# Reading an antibody interface on a bacterial thioredoxin

A tryptophan just ahead of a pair of cysteines is the landmark of this site on the target, a putative thioredoxin from Pseudomonadota. The binder is an antibody Fv. All structures and outcomes here are computed, with each verdict coming from a model's assessment of the predicted interface and not from an experiment.

Target sequence: MKSVLYLIVSVLLLACADQQGAQPPSRLEELRGHWVVINYWAQWCKPCIEEIPELNALDRTYDQVTVLGVNFDGATGQELAQQQQQLGVAFATLEADPSEDLGIPRPVVLPTTLIVSPDGELTQTLVGPQTLESLALATRQTTGGNTE

Starting Fv: VH: EVQLVESGPALVKPTQTLTLTCSFSGFSLSTSVSVDSWIRQPPGKALEWLALILYISGDDYITYSSSLKTRLTISKDTSKSQVVLTMTNMDPVDTATYYCARFDTSREPGVFSEALWGRGTLVTVSS VL: QPVLTQPPSASGTPGQRVTISCSGSSSNFGRLVVSWYQQVPGTAPKLLIYGNSNRASGVPDRFSGSKSATSASLAISGLQSEDEADYYCAAGYSSGGIILVFGGGTKLTVL

Structure prediction before any mutation:
Amino acid sequence: MKSVLYLIVSVLLLACADQQGAQPPSRLEELRGHWVVINYWAQWCKPCIEEIPELNALDRTYDQVTVLGVNFDGATGQELAQQQQQLGVAFATLEADPSEDLGIPRPVVLPTTLIVSPDGELTQTLVGPQTLESLALATRQTTGGNTE
Amino acid sequence: EVQLVESGPALVKPTQTLTLTCSFSGFSLSTSVSVDSWIRQPPGKALEWLALILYISGDDYITYSSSLKTRLTISKDTSKSQVVLTMTNMDPVDTATYYCARFDTSREPGVFSEALWGRGTLVTVSS
Amino acid sequence: QPVLTQPPSASGTPGQRVTISCSGSSSNFGRLVVSWYQQVPGTAPKLLIYGNSNRASGVPDRFSGSKSATSASLAISGLQSEDEADYYCAAGYSSGGIILVFGGGTKLTVL
């Protein structure tokens, strides 16, 4: 993916005398118009493991919601894939930690779940395990006041 | 407001087991996330982390300094508002001031934004 | 266990600005969240800075923290005689769970 994008950007730059190498759009920028739920998790984190089915269900159930993971330990490649398989993570994982771009210090308490609006604004930081119900409410997929 | 007080013996002989207790007083209800930790400081030297208990939503997660792991046990007794450290096979190099500390997320979610330390207790290991 | 490296000492005169650095040996330093502690000799450490740059309750605004991908800094502006103390950076690391690491400490002398 990144290698293909570099080749495309390199070809485009041959037509100009310029300058900066284009960076690929961030995953978050690609998801404008959607609610984005960013979940920090680690394989040693028992409450993370317990909530993963709820996050998978959120990601499956609502077309306007996308769930993304951040591996707290920084696992990549085959190690990340093995951890995802072991824990049953069915949602994609961000390669870059979004906390700086969202204006917060990197979470060090797990699980932590960030709720990003369709406009790209961080609206909530949820500490501790969540449920499908709490996540659906936080992403405005169910109405306030009790299921409207 | 929470106050922390360390207690235990001031003098321990080589090879003995040290038991230290951290007692919490003036306690307000804790948040859903906190860390209780033991840190030591040999005279004139740097702070050295020993062990912690991370509390998240009803569960405890314990970690130890890798170099001391085989000698350390940390536990808590919520009924007594205490956190206990046990360190086996004490040696004169373990002479230090031992601190307990509590960290929590009360000021900012996701990070440890508050820290409370006890006054420390000096433990001397000598024959 | 990771190592956080600080200069062993620093000094300044009243009114000056002093910075204390903290660096790690790991390429993952950018993912760390750094805290700073002040320790007056004979007393317990006191939290100054958390979350890389946030001042703890009651800490004067002449104390500030900053963080880059490779280092962290504590700055003290308008240096005062009461600022003479030991200063420690600290971070939580992931190593099969959360661990806590302290830097070696910096002894600040106010001349």
């Amino acid at each position: 993916m990144k290698s293909v994008l570099y080749l495309i950007v390199s070809v485009l730059l041959l037509a100009c005398a310029d300058q900066q190498g284009a960076q690929p759009p961030s995953r978050l920028e690609e998801l404008r118009g959607h609610w984005v739920v960013i979940n920090y998790w680690a394989q040693w984190c028992k409450p993370c493991i317990e909530e993963i089915p709820e996050l998978n269900a959120l990601d499956r159930t609502y077309d306007q919601v996308t769930v993304l993971g951040v591996n707290f330990d920084g696992a990549t490649g085959q190690e990340l894939a093995q951890q995802q398989q072991q824990l049953g993570v069915a949602f994609a994982t961000l390669e870059a930690d979004p906390s700086e771009d969202l204006g917060i210090p990197r979470p060090v308490v797990l699980p932590t779940t960030l709720i990003v609006s369709p406009d790209g604004e961080l609206t909530q930081t949820l500490v501790g395990p969540q449920t499908l119900e709490s996540l659906a409410l936080a992403t405005r997929q169910t109405t306030g006041g009790n299921t409207e | 407001e929470v106050q922390l007080v360390e207690s235990g013996p001031a003098l321990v002989k080589p090879t003995q087991t040290l038991t230290l207790t951290c007692s919490f007083s003036g306690f307000s209800l804790s948040t859903s996330v906190s860390v209780d930790s033991w840190i030591r400081q040999p005279p004139g030297k740097a702070l050295e982390w020993l062990a912690l208990i991370l509390y998240i939503s009803g569960d405890d997660y314990i970690t130890y300094s890798s170099s001391l792991k085989t000698r350390l046990t940390i536990s808590k007794d919520t009924s007594k508002s205490q956190v206990v450290l046990t360190m086996t096979n004490m040696d004169p190099v373990d002479t230090a001031t031992y601190y307990c500390a509590r960290f929590d997320t009360s000021r900012e979610p996701g990070v440890f934004s508050e820290a409370l330390w006890g006054r420390g207790t000096l433990v001397t290991v000598s024959s | 266990q990771p190592v956080l490296t600080q200069p062993p000492s620093a000094s300044g005169t009243p009114g000056q600005r002093v910075t204390i650095s903290c660096s790690g040996s790991s390429s993952n330093f950018g993912r760390l969240v750094v805290s700073w502690y002040q320790q007056v000799p004979g007393t317990a450490p006191k939290l100054l800075i958390y979350g890389n740059s946030n001042r703890a309750s009651g800490v004067p605004d002449r104390f500030s923290g900053s963080k880059s991908a490779t280092s962290a800094s504590l700055a003290i502006s308008g240096l005062q005689s009461e600022d003479e103390a030991d200063y420690y950076c600290a971070a939580g690391y992931s190593s099969g769970g959360i661990i806590l690491v302290f830097g070696g400490g910096t002894k600040l002398t106010v001349l």

Numbering runs sequentially along each chain, without an antibody numbering scheme. Antibody residues are marked heavy-chain or light-chain, and unmarked numbered residues belong to the target. Each variant is built on and compared with the reference, meaning the best design so far.

## CDR-L3 and CDR-H2 around Trp44 and Pro47

Light-chain Gly96Arg puts a long, charged side chain on a CDR-L3 glycine that only grazes Trp44. Predicted affinity is much lower. The model cannot place the variant reliably, so no contacts explain the loss.

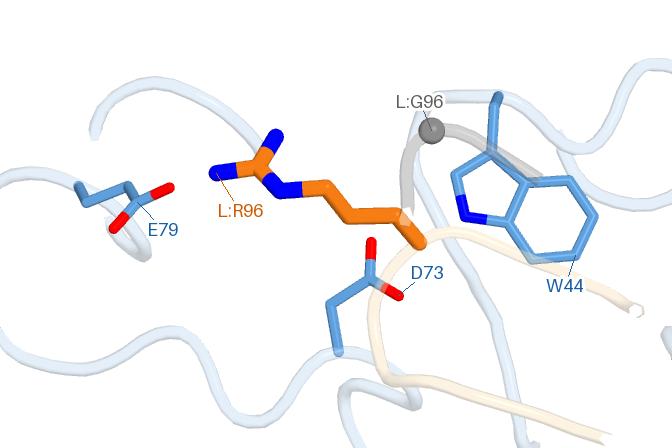
Light-chain Gly96Arg is overlaid on the reference pose near Trp44, Asp73 and Glu79, with the old residue gray, the new one orange and target residues blue. Throughout, dashed lines are the polar contacts of just the one model drawn; the description keeps to bonds found in a majority of the models.

Heavy-chain Asp59Leu removes a CDR-H2 carboxylate lying near the similarly charged Glu50. The result is much lower predicted affinity, with no dependable pose. Relieving that repulsion is evidently not enough; the aspartate may support its loop, or leucine may suit these polar surroundings poorly.

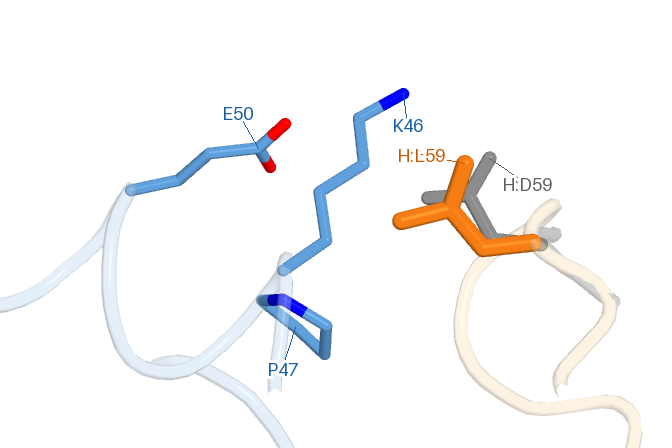
Heavy-chain Asp59Leu is overlaid on the reference pose beside Lys46, Pro47 and Glu50.

One variant combines heavy-chain Tyr61His/Pro109Ser with light-chain Gly96Pro/Gly97Ser. The tyrosine rests against Lys46 and Pro47, the old proline meets Thr125, and the glycines brush Trp44. Predicted affinity falls sharply, and the binding geometry becomes uncertain. Changing glycines and prolines could reshape the loops, but no single change can be blamed.

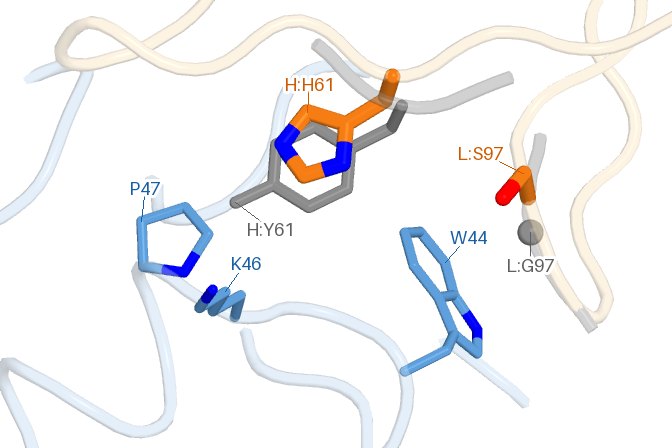
Heavy-chain Tyr61His and light-chain Gly97Ser appear with Trp44, Lys46 and Pro47.

## CDR-L1 and CDR-L3 between Val108 and Trp44

Light-chain Val33Ile adds one carbon to a CDR-L1 residue nestled against Arg106 and Val108. Predicted affinity is far lower, and no trustworthy complex emerges. The space may be too tight for even this conservative enlargement.

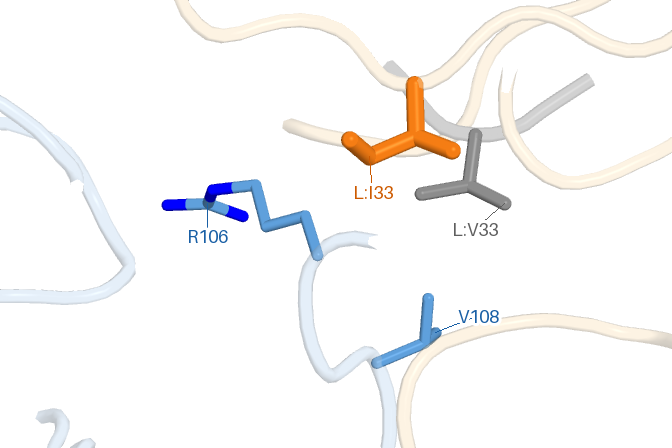
Light-chain Val33Ile is shown with Arg106 and Val108.

Light-chain Gly97His gives a ring to a CDR-L3 position in marginal contact with Trp44. This variant has much lower predicted affinity. Its placement is unresolved, though a plausible cause is that the loop needs glycine's small size or backbone freedom.

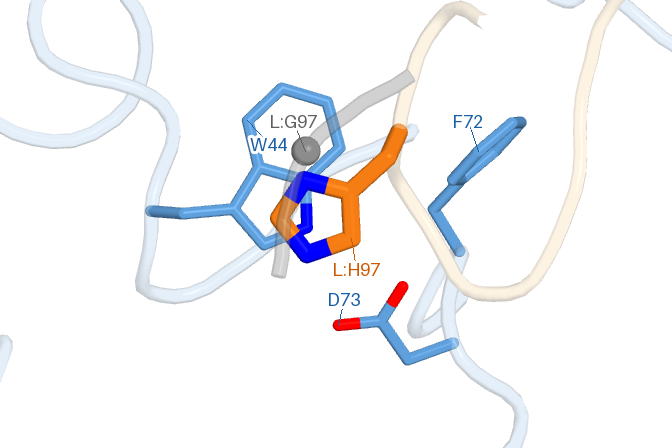
Light-chain Gly97His is laid over the reference pose near Trp44, Phe72 and Asp73.

Light-chain Gly97Trp puts a larger aromatic on that same glycine at the edge of Trp44. Again predicted affinity is far lower, without a reliable pose. Both results fit a position with little room for rings, although neither tests a small side chain.

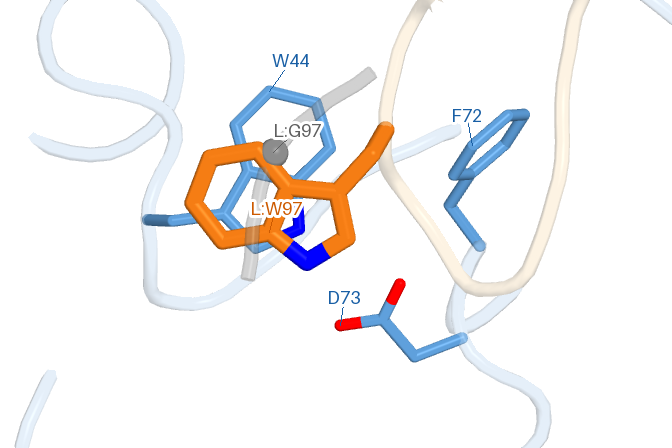
Light-chain Gly97Trp is laid over the reference pose near Trp44, Phe72 and Asp73.

Light-chain Leu100Trp enlarges a CDR-L3 residue that has no consistent contact with the target. Predicted affinity is higher, and this variant becomes the reference. The tryptophan makes no lasting target contact either, so the contacts do not explain the gain. It might brace the loop within the Fv.

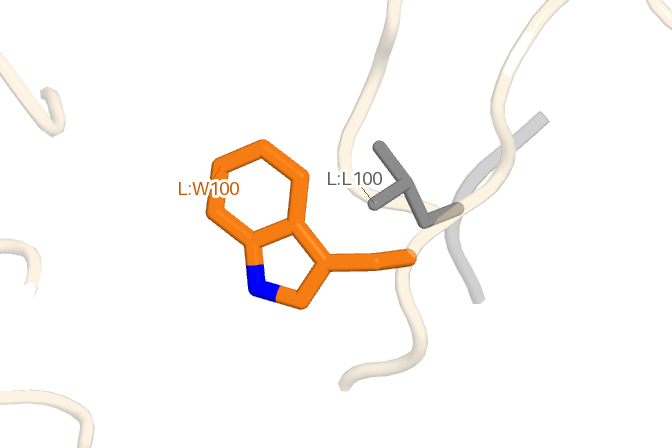
Light-chain Leu100Trp is shown with no target residue near enough to draw.

Heavy-chain Tyr61Met/Phe112Ile comes together with light-chain Val33Ile/Gly96Asp. The tyrosine lies against Lys46 and Pro47, the phenylalanine against Val108 and Val109, and the valine against Arg106 and Val108, while the glycine skims Trp44. Predicted affinity drops steeply, and the model finds no convincing arrangement. Light-chain Val33Ile is already damaging alone, so this says little about the other changes.

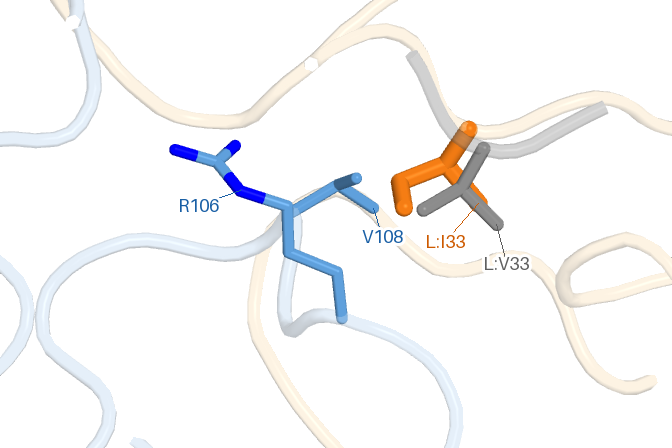
Light-chain Val33Ile is superimposed on the reference pose beside Arg106 and Val108.

## CDR-H3 along the target backbone

Heavy-chain Gly110Asn alters a CDR-H3 glycine whose backbone hydrogen-bonds to the backbones of Val108 and Val109. Predicted affinity is much lower. The asparagine reaches Pro107 and Thr125 and keeps the bond to Val108, but the bond to Val109 disappears.

Contacts also shift elsewhere. Heavy-chain Val33 leaves Val127, heavy-chain Glu108 leaves Pro105, and heavy-chain Ile56 moves from Gly128 to Leu110. Glycine probably permits a close backbone approach that asparagine disturbs, and the added contacts do not compensate.

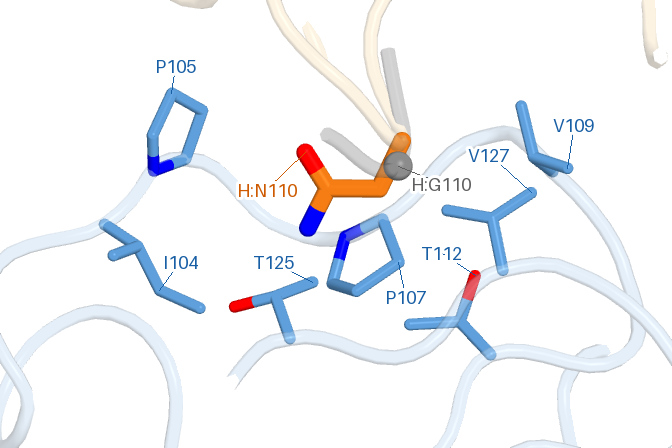
Heavy-chain Gly110Asn is shown among Pro105, Pro107, Val109, Thr125 and Val127.

## The light chain from Trp44 to Pro105

Light-chain Ser94Arg replaces a CDR-L3 serine that hydrogen-bonds to Trp44 and Asp73 and sits against Trp44 and Phe72. Predicted affinity is lower. Arginine stays against Trp44 and forms a salt bridge with Asp73, but gives up the serine's hydrogen bonds and the Phe72 contact. A compact polar fit seems to be worth more here than a charge pair.

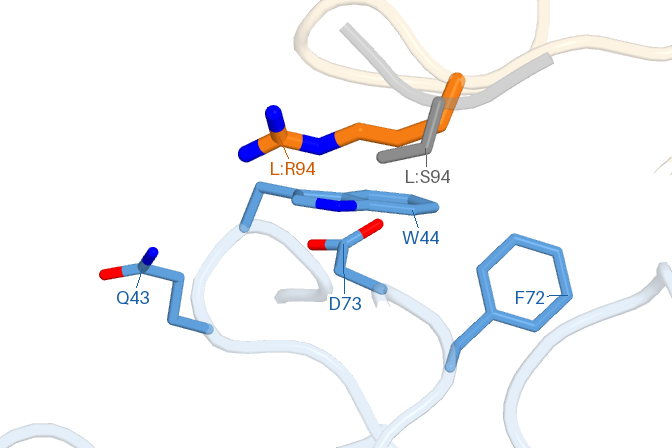
Light-chain Ser94Arg appears with Gln43, Trp44, Phe72 and Asp73.

Heavy-chain Ile56Leu is combined with light-chain Asn54Tyr/Gly92Ala/Gly96Arg. The CDR-H2 isoleucine touches Gly128, light-chain Asn54 and Gly92 have no persistent target contacts, and light-chain Gly96 grazes Trp44. Predicted affinity rises, and all four changes enter the reference.

The leucine keeps the Gly128 contact, while the new CDR-L2 tyrosine lies against Pro105, a commonly favorable pairing of aromatic ring and proline. The alanine just reaches Val108, and the arginine only brushes Trp44. Light-chain Ile98 gains Val109, while heavy-chain Tyr61 loses Lys46 and heavy-chain Phe112 loses Val108. This comparison cannot divide the credit. Notably, light-chain Gly96Arg is very costly alone in the starting design, so its effect may depend on its neighbors.

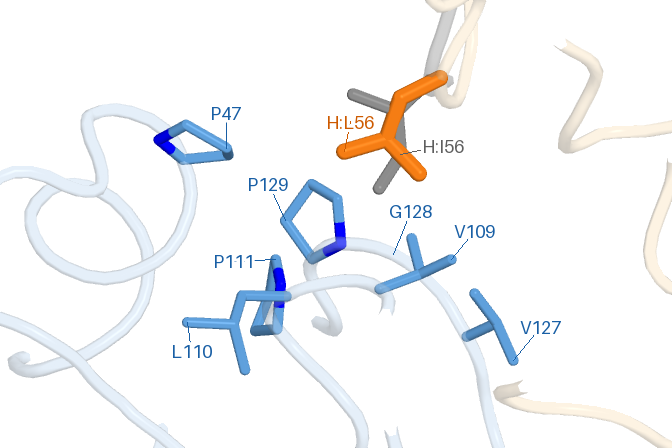
Heavy-chain Ile56Leu is shown near Val109, Leu110, Val127, Gly128 and Pro129.

Light-chain Ser94Asn puts an amide in place of the serine lying against Trp44 and Phe72. Predicted affinity is higher, making this the new reference. Asparagine keeps those aromatic neighbors and adds a hydrogen bond to the Val108 backbone. Heavy-chain Phe112 and light-chain Ala92 now settle against Val108, while light-chain Val33 shifts from Val108 to Pro105 and light-chain Arg31 loses a backbone hydrogen bond with Arg106. Unlike arginine, asparagine seems short enough to fit beside Phe72 while still reaching the target backbone.

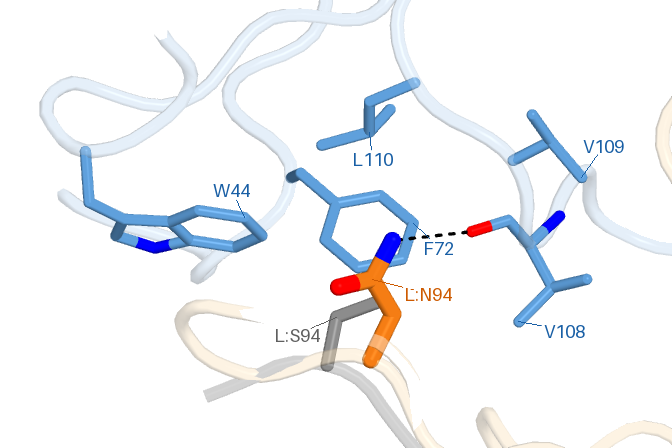
Light-chain Ser94Asn appears with Trp44, Phe72, Val108, Val109 and Leu110.

Light-chain Ala92Gly removes the methyl group resting on Val108. Predicted affinity goes down, so alanine stays. Glycine hardly reaches Val108, and light-chain Val33 returns there from Pro105. This reversal isolates one of the earlier combined changes and suggests that, in the present reference, the methyl fills a small hydrophobic gap.

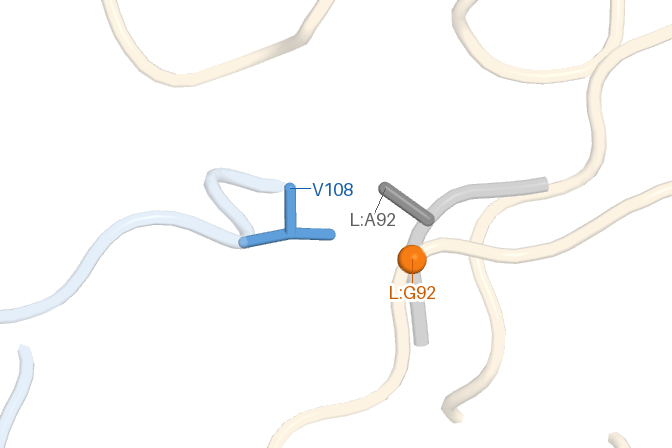
Light-chain Ala92Gly is shown beside Val108.

Light-chain Gly51Tyr adds an aromatic ring at a CDR-L2 position that faintly contacts Pro105. The variant comes out far lower in predicted affinity. Tyrosine does lie against Pro105, but light-chain Val33 loses Pro105 and Arg106, and light-chain Ala92 loses Val108. The ring probably wedges the target loop away from its other partners.

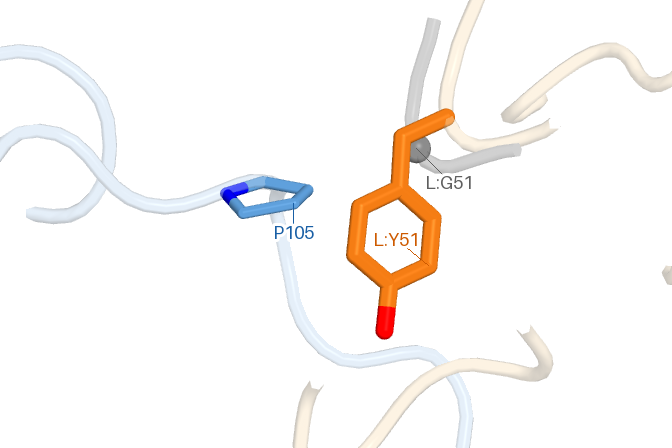
Light-chain Gly51Tyr is shown beside Pro105.

## The Thr125 to Val127 strand and the Arg106 rim

Heavy-chain Leu56Ile/Thr105Tyr/Glu108Lys is paired with light-chain Arg96Gly. In the reference, the leucine contacts Val127 and Gly128, the threonine skims Val109, the glutamate meets Pro105, and the arginine leans on Trp44. Predicted affinity is lower.

Isoleucine now touches Val109 and tyrosine covers Val109 and Val127, but lysine finds no stable partner and glycine only grazes Trp44. Heavy-chain Pro109 moves from Thr125 to Pro105, and heavy-chain Gly110 loses its backbone bonds to Val108 and Val109. That displacement of CDR-H3 is a likely cause, although it cannot be traced to one change.

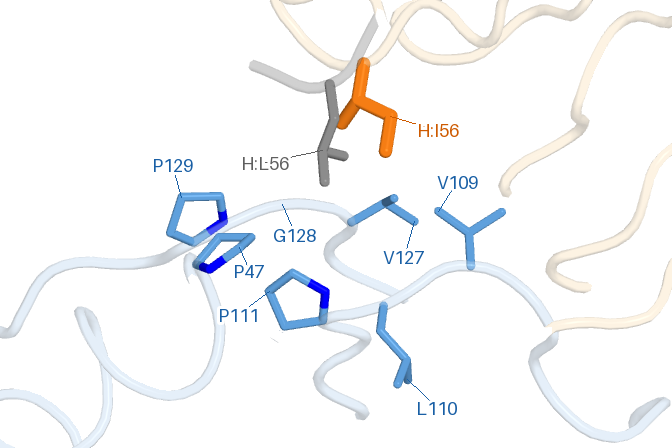
Heavy-chain Leu56Ile is shown near Val109, Leu110, Val127, Gly128 and Pro129.

Heavy-chain Ser32Ala/Tyr61Arg/Pro109Arg accompanies light-chain Arg31Phe. The serine brushes Val127, the tyrosine rests on Pro47, and the proline meets Thr125. Light-chain Arg31 hydrogen-bonds to the Asp73 backbone and lies against Arg106 despite their like charges. Predicted affinity is much lower.

Alanine has no regular contact, and the new arginines make only glancing ones. Phenylalanine stays against Arg106 without the Asp73 bond. Heavy-chain Glu108 trades Pro105 for a backbone hydrogen bond with Thr125, and heavy-chain Gly110 again loses its pairing with Val108 and Val109. Weaker packing and lost backbone pairing may both contribute.

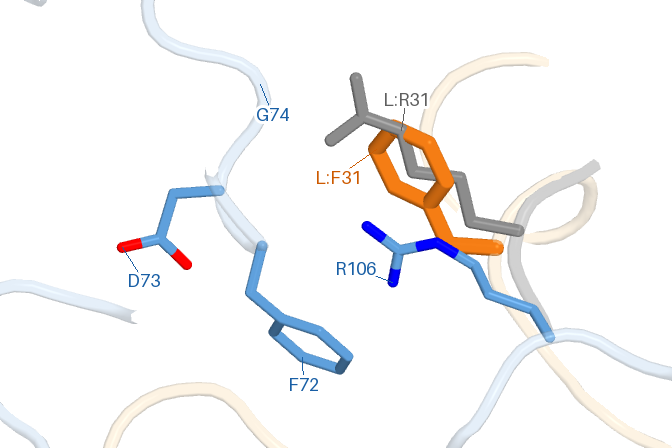
Light-chain Arg31Phe appears with Phe72, Asp73, Gly74 and Arg106.

Heavy-chain Glu108Leu joins light-chain Arg31Pro/Tyr54Asp/Arg96Ser. The glutamate and tyrosine both contact Pro105, light-chain Arg31 engages Asp73 and Arg106, and light-chain Arg96 lies against Trp44. Predicted affinity is essentially unchanged, and the reference stands.

Leucine keeps Pro105, proline keeps Arg106 and serine keeps Trp44. The Asp73 bond goes, the aspartate has no settled contact, and heavy-chain Tyr61 leaves Pro47. These positions may be tolerant, or relief of the repulsion near Arg106 may offset the losses.

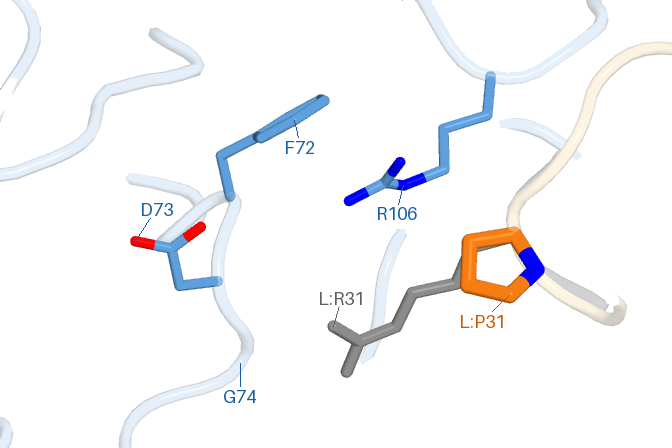
Light-chain Arg31Pro appears with Phe72, Asp73, Gly74 and Arg106.

## The interface as a whole

The best design carries heavy-chain Ile56Leu and light-chain Asn54Tyr/Gly92Ala/Ser94Asn/Gly96Arg/Leu100Trp. Its predicted affinity is much higher than that of the starting Fv, and its interface is modelled with confidence.

Final Fv: VH: EVQLVESGPALVKPTQTLTLTCSFSGFSLSTSVSVDSWIRQPPGKALEWLALILYLSGDDYITYSSSLKTRLTISKDTSKSQVVLTMTNMDPVDTATYYCARFDTSREPGVFSEALWGRGTLVTVSS VL: QPVLTQPPSASGTPGQRVTISCSGSSSNFGRLVVSWYQQVPGTAPKLLIYGNSYRASGVPDRFSGSKSATSASLAISGLQSEDEADYYCAAAYNSRGIIWVFGGGTKLTVL

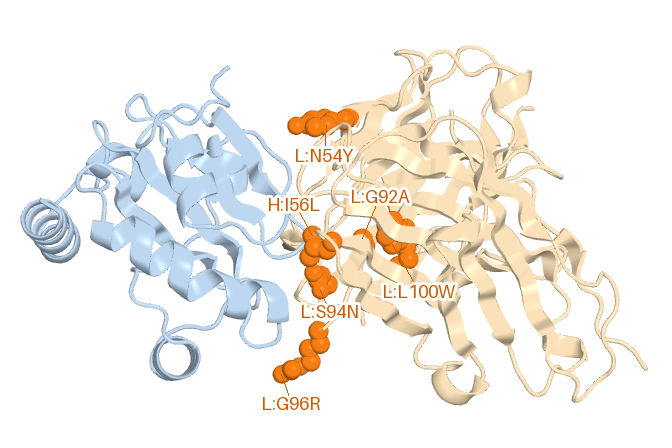
The whole final complex is shown with the target pale blue, the Fv pale orange and side chains that differ from the start as orange spheres.

The predictions favor a binder that closely follows the target loop from Pro105 to Val109. Heavy-chain Gly110 pairs with the backbone of Val108 and Val109, and every variant seen to lose part of that pairing has lower predicted affinity. Hydrophobic side chains surround it, including heavy-chain Val111 and Phe112 and light-chain Val33, Ala92 and Ile98. Heavy-chain Val33, Leu56 and Pro109 cover the stretch from Thr125 to Gly128, while heavy-chain Tyr61 and light-chain Tyr54 meet Pro47 and Pro105 respectively, though none of these five is tested alone.

Beside Trp44 and Phe72, the preference is for a compact polar residue at light-chain position 94, with asparagine the best of those tried. Single changes also support alanine at light-chain 92, tryptophan at light-chain 100 and keeping aspartate at heavy-chain 59, the latter two for reasons the contacts leave open.

The predictions argue against rings at light-chain Gly51 and Gly97, enlarging light-chain Val33, and giving heavy-chain Gly110 a side chain. On this surface, a new salt bridge or aromatic contact is not expected to pay off if it disturbs the close fit around it.